# Refining a minibinder against ribosomal protein bS6

The target is bS6, a protein of the small ribosomal subunit, here from Actinomycetota. Its binding site is mostly a β-sheet face and its edge, bordered by a loop, a helix and the end of the chain. All structures and binding effects described here are computed predictions, not experimental findings.

Target sequence: MRNYECMVILEPALETDALDALIAKFSDVALKNGGKIENVNKWGKRRLAHQIGQNTDGYYAVFDLLGENQTISELDRILKITDGVIRHMIIRQGK

The starting design, an 88-residue minibinder: SEEEKKKVKKALVKEAKEVIEKAAKIAKERPPTEEEKREFRHQLMYPLLQLQAAGLMDTSGLEALGNQLFKVLNPGEDDIKFEIVKIN

Predicted starting complex, target first:
Amino acid sequence: MRNYECMVILEPALETDALDALIAKFSDVALKNGGKIENVNKWGKRRLAHQIGQNTDGYYAVFDLLGENQTISELDRILKITDGVIRHMIIRQGK
Amino acid sequence: SEEEKKKVKKALVKEAKEVIEKAAKIAKERPPTEEEKREFRHQLMYPLLQLQAAGLMDTSGLEALGNQLFKVLNPGEDDIKFEIVKIN
Repeated sequence: MRNYECMVILEPALETDALDALIAKFSDVALKNGGKIENVNKWGKRRLAHQIGQNTDGYYAVFDLLGENQTISELDRILKITDGVIRHMIIRQGK
Repeated sequence: SEEEKKKVKKALVKEAKEVIEKAAKIAKERPPTEEEKREFRHQLMYPLLQLQAAGLMDTSGLEALGNQLFKVLNPGEDDIKFEIVKIN
């Protein structure tokens, strides 16, 4: 297993229960694909650092997880096709 | 406009460097805790994702900034790298 961190930007208009459901969904994807969630850091609504186009804010969360290549590939796939996900970035850290 | 892009890029790069500088100040006094390291990594990911989303920096530039932070957080551990594996 290797260490990953996944930042997700979600639609800011989503209600708290919808946001929590999406977070649980992505956590479950990791768990079902050989991963383990170590922490979920809910940053909440944040404005973009600088205005670019029409986007002015988003809901930010960061997942700290352990996983395998299959864990990350499936998480990336689900994030790309899930309504309400604006952007995401997954980094690997460590050896 | 190109002028707006330059201003946005400059501001986001400055934000990323401020995270690295803050981490460096702590590391100069004592090794950062694991919680502090996590917070600095998350604080850096924010301006990096914004740079990518706006098309202002490629992956190798983002990783260079990430690895500047990692050198500060993990001194003497050259094999611990900041690597972007997925981004959208």

The binder's second helix lies across the sheet, covering target Met7, Ile9, Met89 and Ile91, while its first helix reaches the loop around target His50. Its C-terminal strand pairs with the target's strand through backbone hydrogen bonds to target His88, Ile90 and Arg92.

Each step alters the running best, initially the starting design. Target residues are always labelled as such, and all others belong to the binder.

## Step 1. Arg38→Lys and Ala54→Leu

Taken together, Arg38→Lys and Ala54→Leu appear binding-neutral in the prediction. In the second helix, lysine preserves the salt bridge to target Asp64 but not arginine's packing against it. Leu54 reaches target His50, while Met45 slips off target Glu5. These gains and losses may cancel, and the starting design stays.

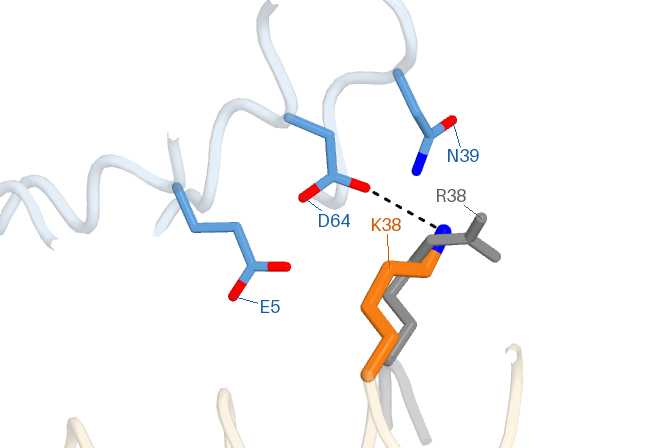
Arg38→Lys near target Glu5 and Asp64, with the old side chain in gray, the new one in orange and target residues in blue. The close-ups each come from a single predicted structure, whose polar contacts are dashed; the description keeps to bonds found in a majority of the models.

## Step 2. Val85→Ile and Lys86→Met

With Val85→Ile and Lys86→Met, the modelled association with the target seems to deteriorate. Both strand residues keep their backbone hydrogen bonds to target Ile90, and Ile85 has the same neighbours as valine. Met86 loses touch with target Ile72 and leaves a nonpolar side chain against target Asp76. That mismatch or the extra bulk at 85 could be responsible, and neither replacement is kept.

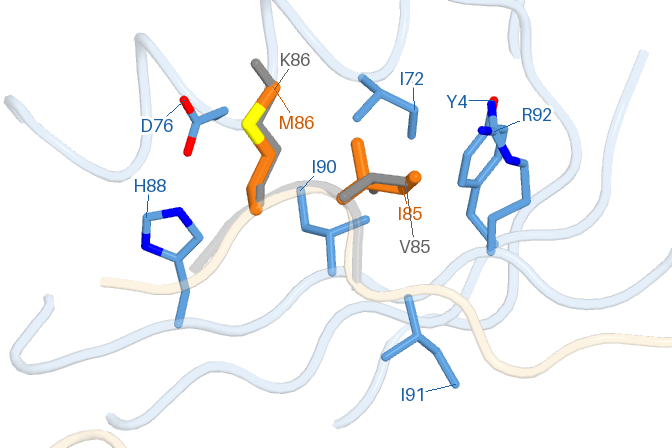
Val85→Ile and Lys86→Met with target Tyr4, Ile72, Asp76 and Ile90.

## Step 3. His42→Thr and Asn88→Gln

His42→Thr with Asn88→Gln yields a binder predicted to grip the target about as firmly as the running best. In the second helix, Thr42 gives up hydrogen bonds to target Asn41 and Asp64 but adds contact with target Trp43, perhaps a fair exchange. The terminal Gln88 keeps its backbone bond to target His88, though it packs there no longer. The running best is unchanged.

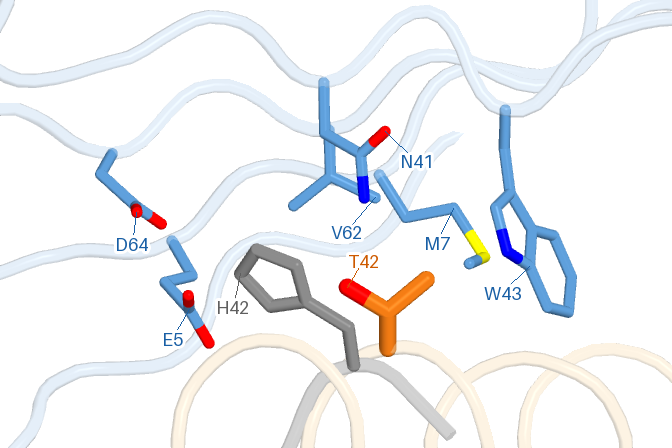
His42→Thr among target Asn41, Trp43, Val62 and Asp64.

## Step 4. Met45→Ile and Val85→Ile

For Met45→Ile with Val85→Ile, the model expects binding to fall sharply. Met45 extends from the second helix to target Glu5, Met7, Met89 and Ile91, whereas the shorter, β-branched isoleucine reaches only target Met7. Ile85 keeps its contacts and adds target Ile72. Lost reach at 45 is therefore the likelier cause, though it is not tested alone. Both replacements are dropped.

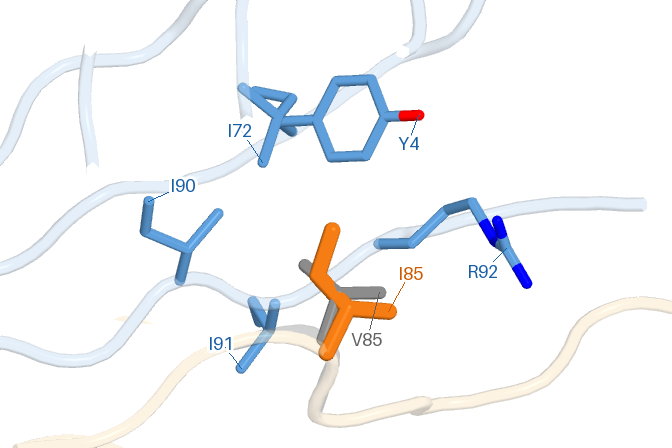
Val85→Ile beside target Tyr4, Ile72, Ile90 and Arg92.

## Step 5. Met45→Tyr and Lys86→Asn

As a variant of the running best, Met45→Tyr with Lys86→Asn is predicted to be a weaker binder. Tyr45 retains methionine's partners and hydrogen-bonds to target Glu5, while Asn86 trades contact with target Ile72 for a hydrogen bond to target Asp76. Elsewhere, Tyr46 leaves target Trp43 and Val8 leaves target Ile52. The rigid ring may shift the helices enough to outweigh the new bonds, and the pair is set aside.

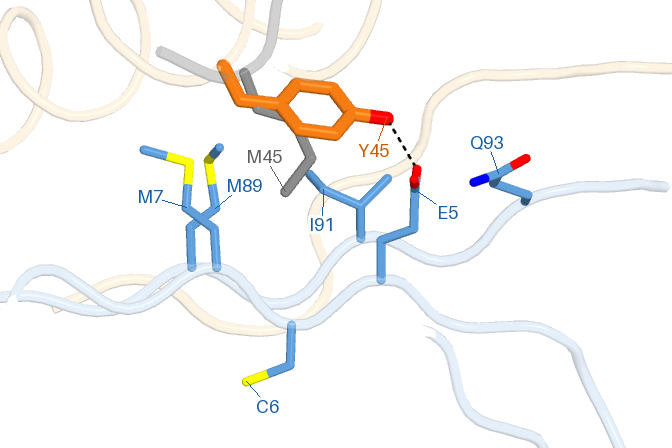
Met45→Tyr with target Glu5, Met7, Met89 and Ile91.

## Step 6. Ile87→His

The Ile87→His mutant should, by prediction, bind the target more avidly than the running best. Isoleucine at this strand position rests against target Met89, whereas histidine only grazes target Asp76, Lys80, His88 and Met89. Its own contacts thus do not explain the gain.

The binder may instead settle differently: Gln50 gains a hydrogen bond to the backbone of target Ala49, and Gln52 meets target Met89 as Met45 leaves it. His87 is carried forward.

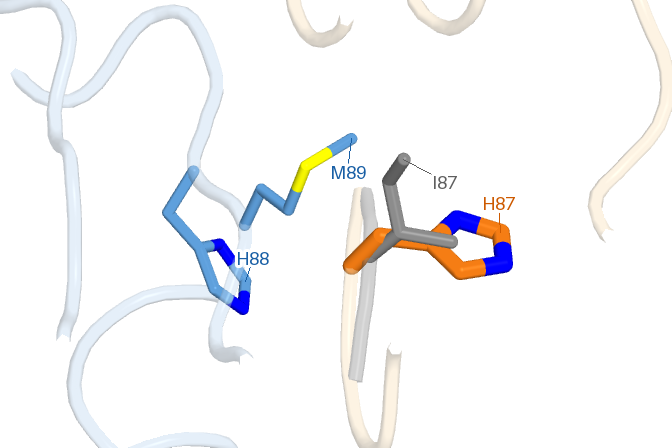
Ile87→His next to target His88 and Met89.

## Step 7. Leu48→Ile and Leu49→Arg

Taken together, Leu48→Ile and Leu49→Arg appear to disfavor modelled binding strongly. In the second helix, Ile48 still touches target Met89. Arg49, however, brings a charge onto the hydrophobic patch of target Met7, Ile9 and Met89, close to the equally positive target Arg87. Burying a charge beside a like charge is costly and plausibly explains the loss. Neither replacement is kept.

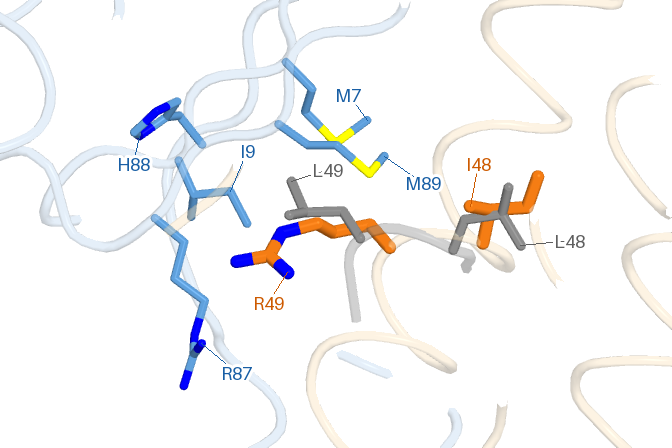
Leu49→Arg and Leu48→Ile with target Met7, Ile9, Arg87 and Met89.

## Step 8. Asp79→Thr and Phe82→Trp

With Asp79→Thr and Phe82→Trp, the predicted association seems to deteriorate greatly. Asp79, in the loop before the strand, forms a salt bridge with target Lys95, while threonine finds no lasting partner. Trp82 sits against target Ile91 as phenylalanine does, but its larger ring may be harder to accommodate. Either change could contribute, and both are discarded.

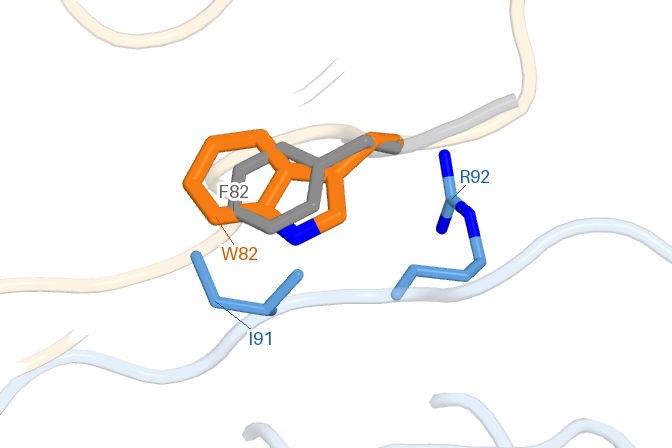
Phe82→Trp beside target Ile91 and Arg92.

## Step 9. Arg38→Asp and Lys86→Asn

Arg38→Asp with Lys86→Asn yields a binder expected to grip less firmly than the running best. Reversing the charge at 38 removes the salt bridge to target Asp64 and puts a carboxylate near target Glu5, a likely repulsion. Asn86 makes new hydrogen bonds to target His88, but Asn88 loses its backbone bond to that residue, suggesting a frayed strand end. The running best stands.

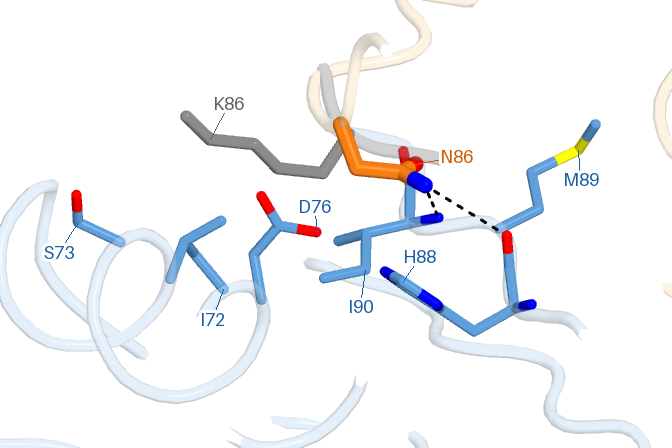
Lys86→Asn with target Asp76, His88, Met89 and Ile90.

## Step 10. His42→Asn and Gln52→Ala

For His42→Asn with Gln52→Ala, the model expects binding to fall. Asn42 exchanges the hydrogen bond to target Asp64 for contact with target Trp43, and Ala52, further along the helix, no longer reaches target Met89. A similar exchange at 42 is tolerated in step 3, which hints at a cost from trimming Gln52 without proving it. The pair is not retained.

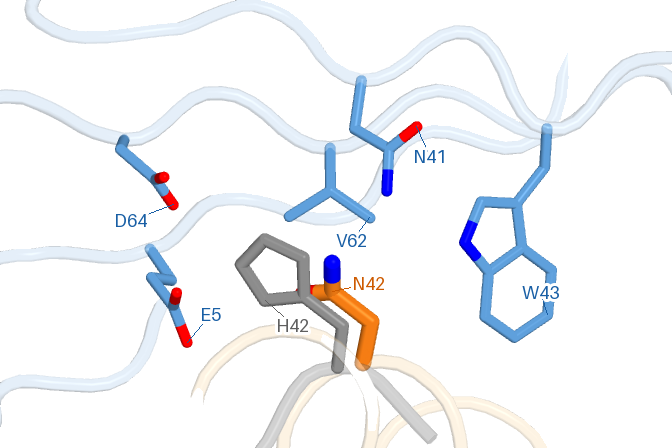
His42→Asn among target Trp43, Val62 and Asp64.

## Step 11. Glu77→Asp

As a variant of the running best, Glu77→Asp is computed to be about an equally effective binder. Neither side chain makes a persistent target contact from this loop, and the charge is conserved, so the interface probably experiences little change. Glu77 stays.

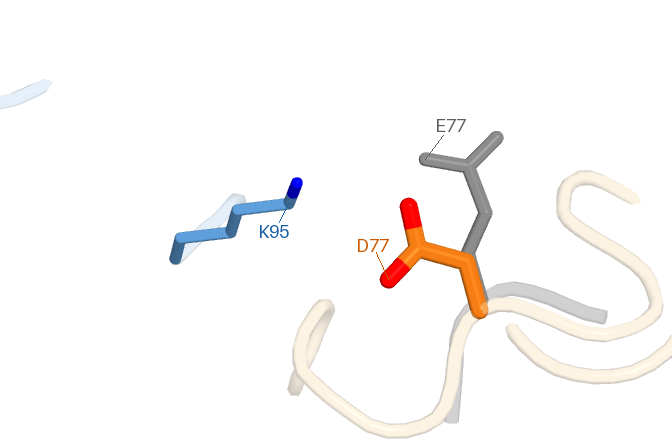
Glu77→Asp shown with target Lys95.

## Step 12. Lys5→Leu and Lys86→Gly

The mutant carrying Lys5→Leu and Lys86→Gly is predicted to bind more avidly than the running best. In the first helix, Leu5 lies against target His50, where lysine has no stable contact. Gly86 surrenders side-chain packing with target Ile72, Asp76 and Ile90 but keeps the backbone hydrogen bond, and neighbouring Val85 now reaches target Ile72 and Ile91.

The gain may come from the new nonpolar contact, a closer-fitting strand, or both. The two replacements join His87 in the running best.

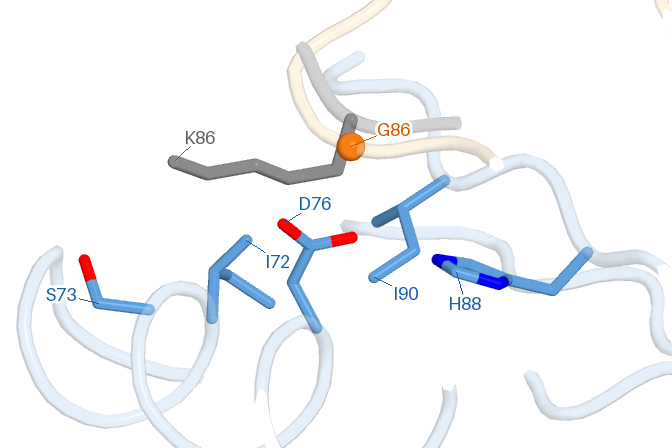
Lys86→Gly with target Ile72, Asp76 and Ile90.

## Step 13. Asp79→Gly and Lys81→Arg

Taken together, Asp79→Gly and Lys81→Arg appear to disfavor binding in the model. Gly79 cannot form the salt bridge to target Lys95 and only brushes the target's tail. In the same loop, Arg81 keeps the backbone hydrogen bond to target Gly94. The missing charge pair is the more evident suspect, and neither replacement is adopted.

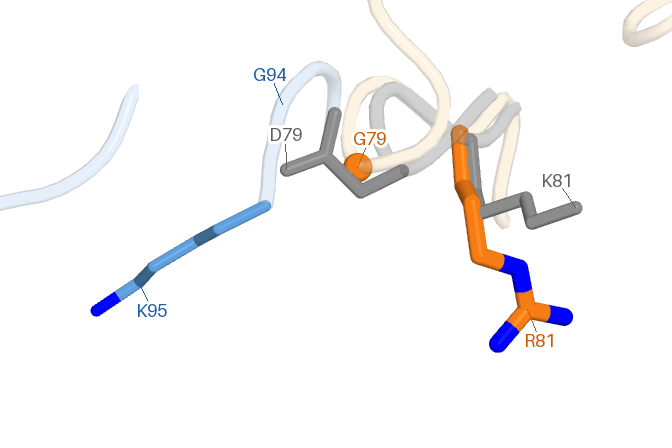
Lys81→Arg and Asp79→Gly beside target Gly94 and Lys95.

## Step 14. Lys81→Arg

With Lys81→Arg alone, the predicted association seems to hold. The bond to target Gly94 uses the backbone, which either residue can supply. This points to Asp79→Gly as the source of the loss in step 13, whether through the missing salt bridge or a floppier loop. The running best keeps Lys81.

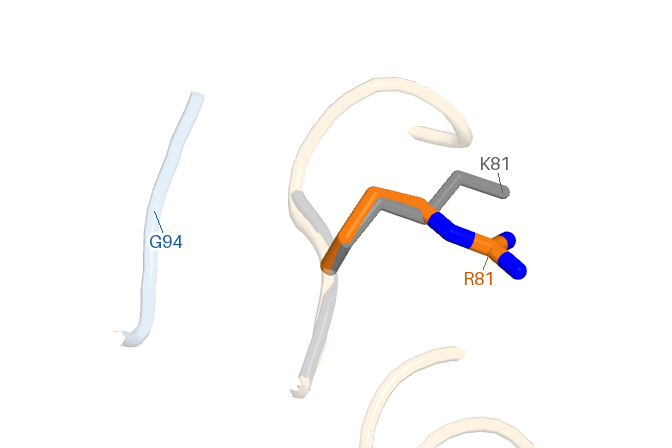
Lys81→Arg next to target Gly94.

## Step 15. Leu49→Tyr and Glu83→Ala

Leu49→Tyr with Glu83→Ala yields a binder modelled to grip far less firmly than the running best. Tyr49 still covers the hydrophobic patch, but Tyr46 leaves target Met7 and Leu48 leaves target Met89, as though the ring props the helix away. On the strand, Ala83 keeps its backbone bond to target Arg92 but loses the salt bridge. Both effects may count, and the pair is rejected.

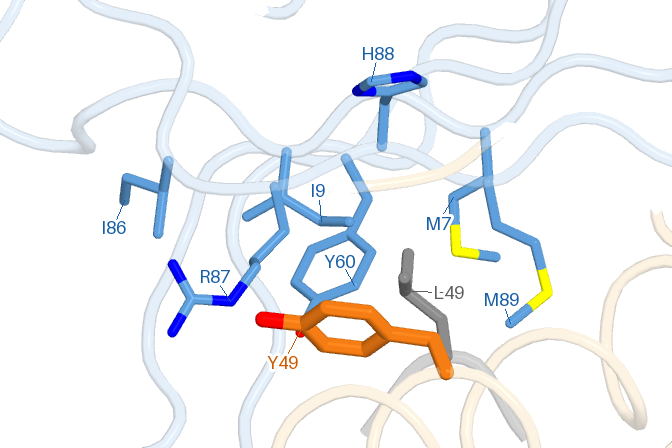
Leu49→Tyr with target Met7, Ile9, Arg87 and Met89.

## Step 16. Ile80→Lys

For Ile80→Lys, the model expects binding to fall. The loop's isoleucine rests on target Gly94, whereas lysine lies against target Lys95, and Asp79 stops packing there. A positive charge beside a target lysine probably unsettles the loop's hold on the tail. Ile80 remains.

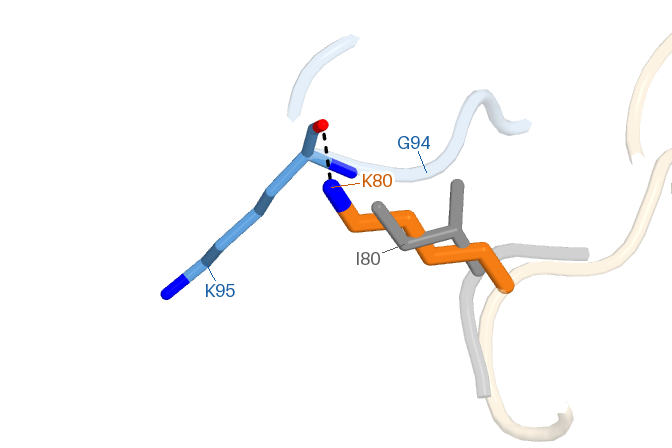
Ile80→Lys beside target Gly94 and Lys95.

## Step 17. Arg38→Lys and Ala54→Leu

As a variant of the present running best, Arg38→Lys with Ala54→Leu is predicted to be a stronger binder. Lys38 preserves the salt bridge to target Asp64, and Leu54 offers target His50 more nonpolar surface than alanine does. Val8 also gains contact with that histidine, and His42 with target Trp43.

The same pair is neutral in step 1, so context matters. One possibility is that Leu5, now present, helps Val8 and Leu54 enclose target His50. Both replacements are carried forward.

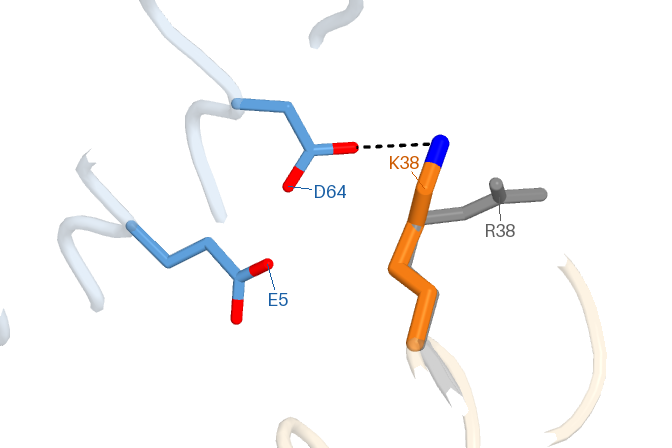
Arg38→Lys with target Glu5 and Asp64.

## Step 18. Phe82→Leu and His87→Leu

The mutant with Phe82→Leu and His87→Leu is expected to bind less avidly than the running best. Leu82 still touches target Ile91, with a smaller side chain. Leu87 keeps the backbone hydrogen bonds to target Asp76 and His88 and meets target Met89, which Gln52 then leaves. This partly reverses the rearrangement of step 6, though losing the ring at 82 may matter as much. Neither is kept.

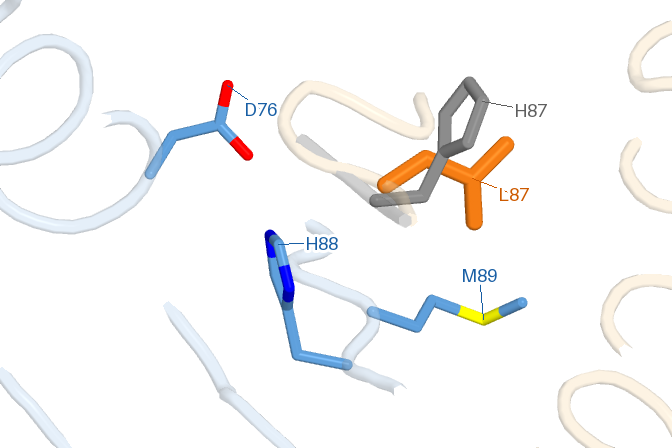
His87→Leu with target Asp76, His88 and Met89.

## Step 19. Arg41→Asn and His42→Asn

Taken together, Arg41→Asn and His42→Asn appear to disfavor predicted binding heavily. Asn41 hydrogen-bonds to target Glu5 and Gln93 but lacks arginine's packing and its salt bridge to that glutamate. Asn42 loses target Val62 and Asp64, and Met45, Tyr46 and Leu48 shed contacts too. Short, neutral side chains seem to anchor the second helix poorly at this acidic patch, and the running best stands.

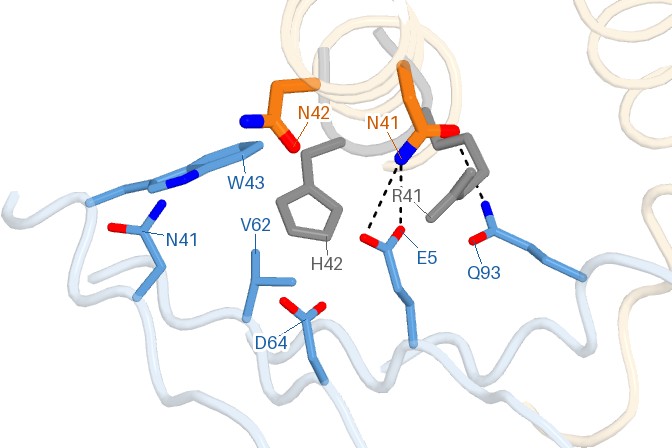
His42→Asn and Arg41→Asn with target Glu5, Trp43, Val62, Asp64 and Gln93.

## The final design

The best design overall comes from step 17 and carries Lys5→Leu, Arg38→Lys, Ala54→Leu, Lys86→Gly and Ile87→His. It is predicted to bind far better than the starting design, and its interface is modelled with confidence.

Final sequence: SEEELKKVKKALVKEAKEVIEKAAKIAKERPPTEEEKKEFRHQLMYPLLQLQALGLMDTSGLEALGNQLFKVLNPGEDDIKFEIVGHN

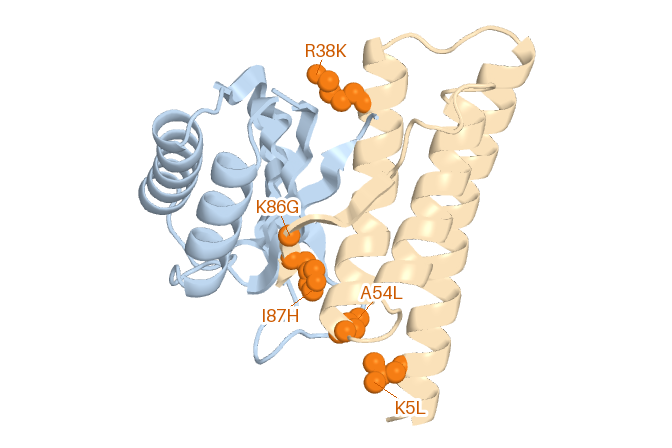
The final complex, with the target in pale blue, the binder in pale orange and side chains that differ from the start as orange spheres.

## What this target wants from a binder

The predictions favor a helix that covers the sheet's hydrophobic centre with well-fitting side chains. Flexible Met45 and aliphatic Leu49 together cover target Met7, Ile9, Met89 and Ile91, supported by Tyr46, Leu48 and Gln52. Beside them, positive residues at 38 and 41 suit target Asp64 and Glu5, while nonpolar residues at 5, 8 and 54 suit target His50.

Along the sheet's edge, the predictions favor intact backbone pairing, with Phe82 and Val85 providing packing and Glu83 facing target Arg92. Position 86 can do without a side chain, at least alongside Leu5, and position 87 fares better with histidine than isoleucine. The target's tail is best met by an acidic residue at 79 and a nonpolar one at 80, while conservative swaps at 77 and 81 make little difference.

The predictions argue against placing like charges together, as Asp38, Arg49 and Lys80 do, and against giving up salt bridges. They also disfavor designs with β-branching at 45, tyrosine at 45 or 49, or a different size at 82. Most of these lessons come from paired replacements, so they are inferences about individual positions, and a neutral change may deserve another try once its surroundings have changed.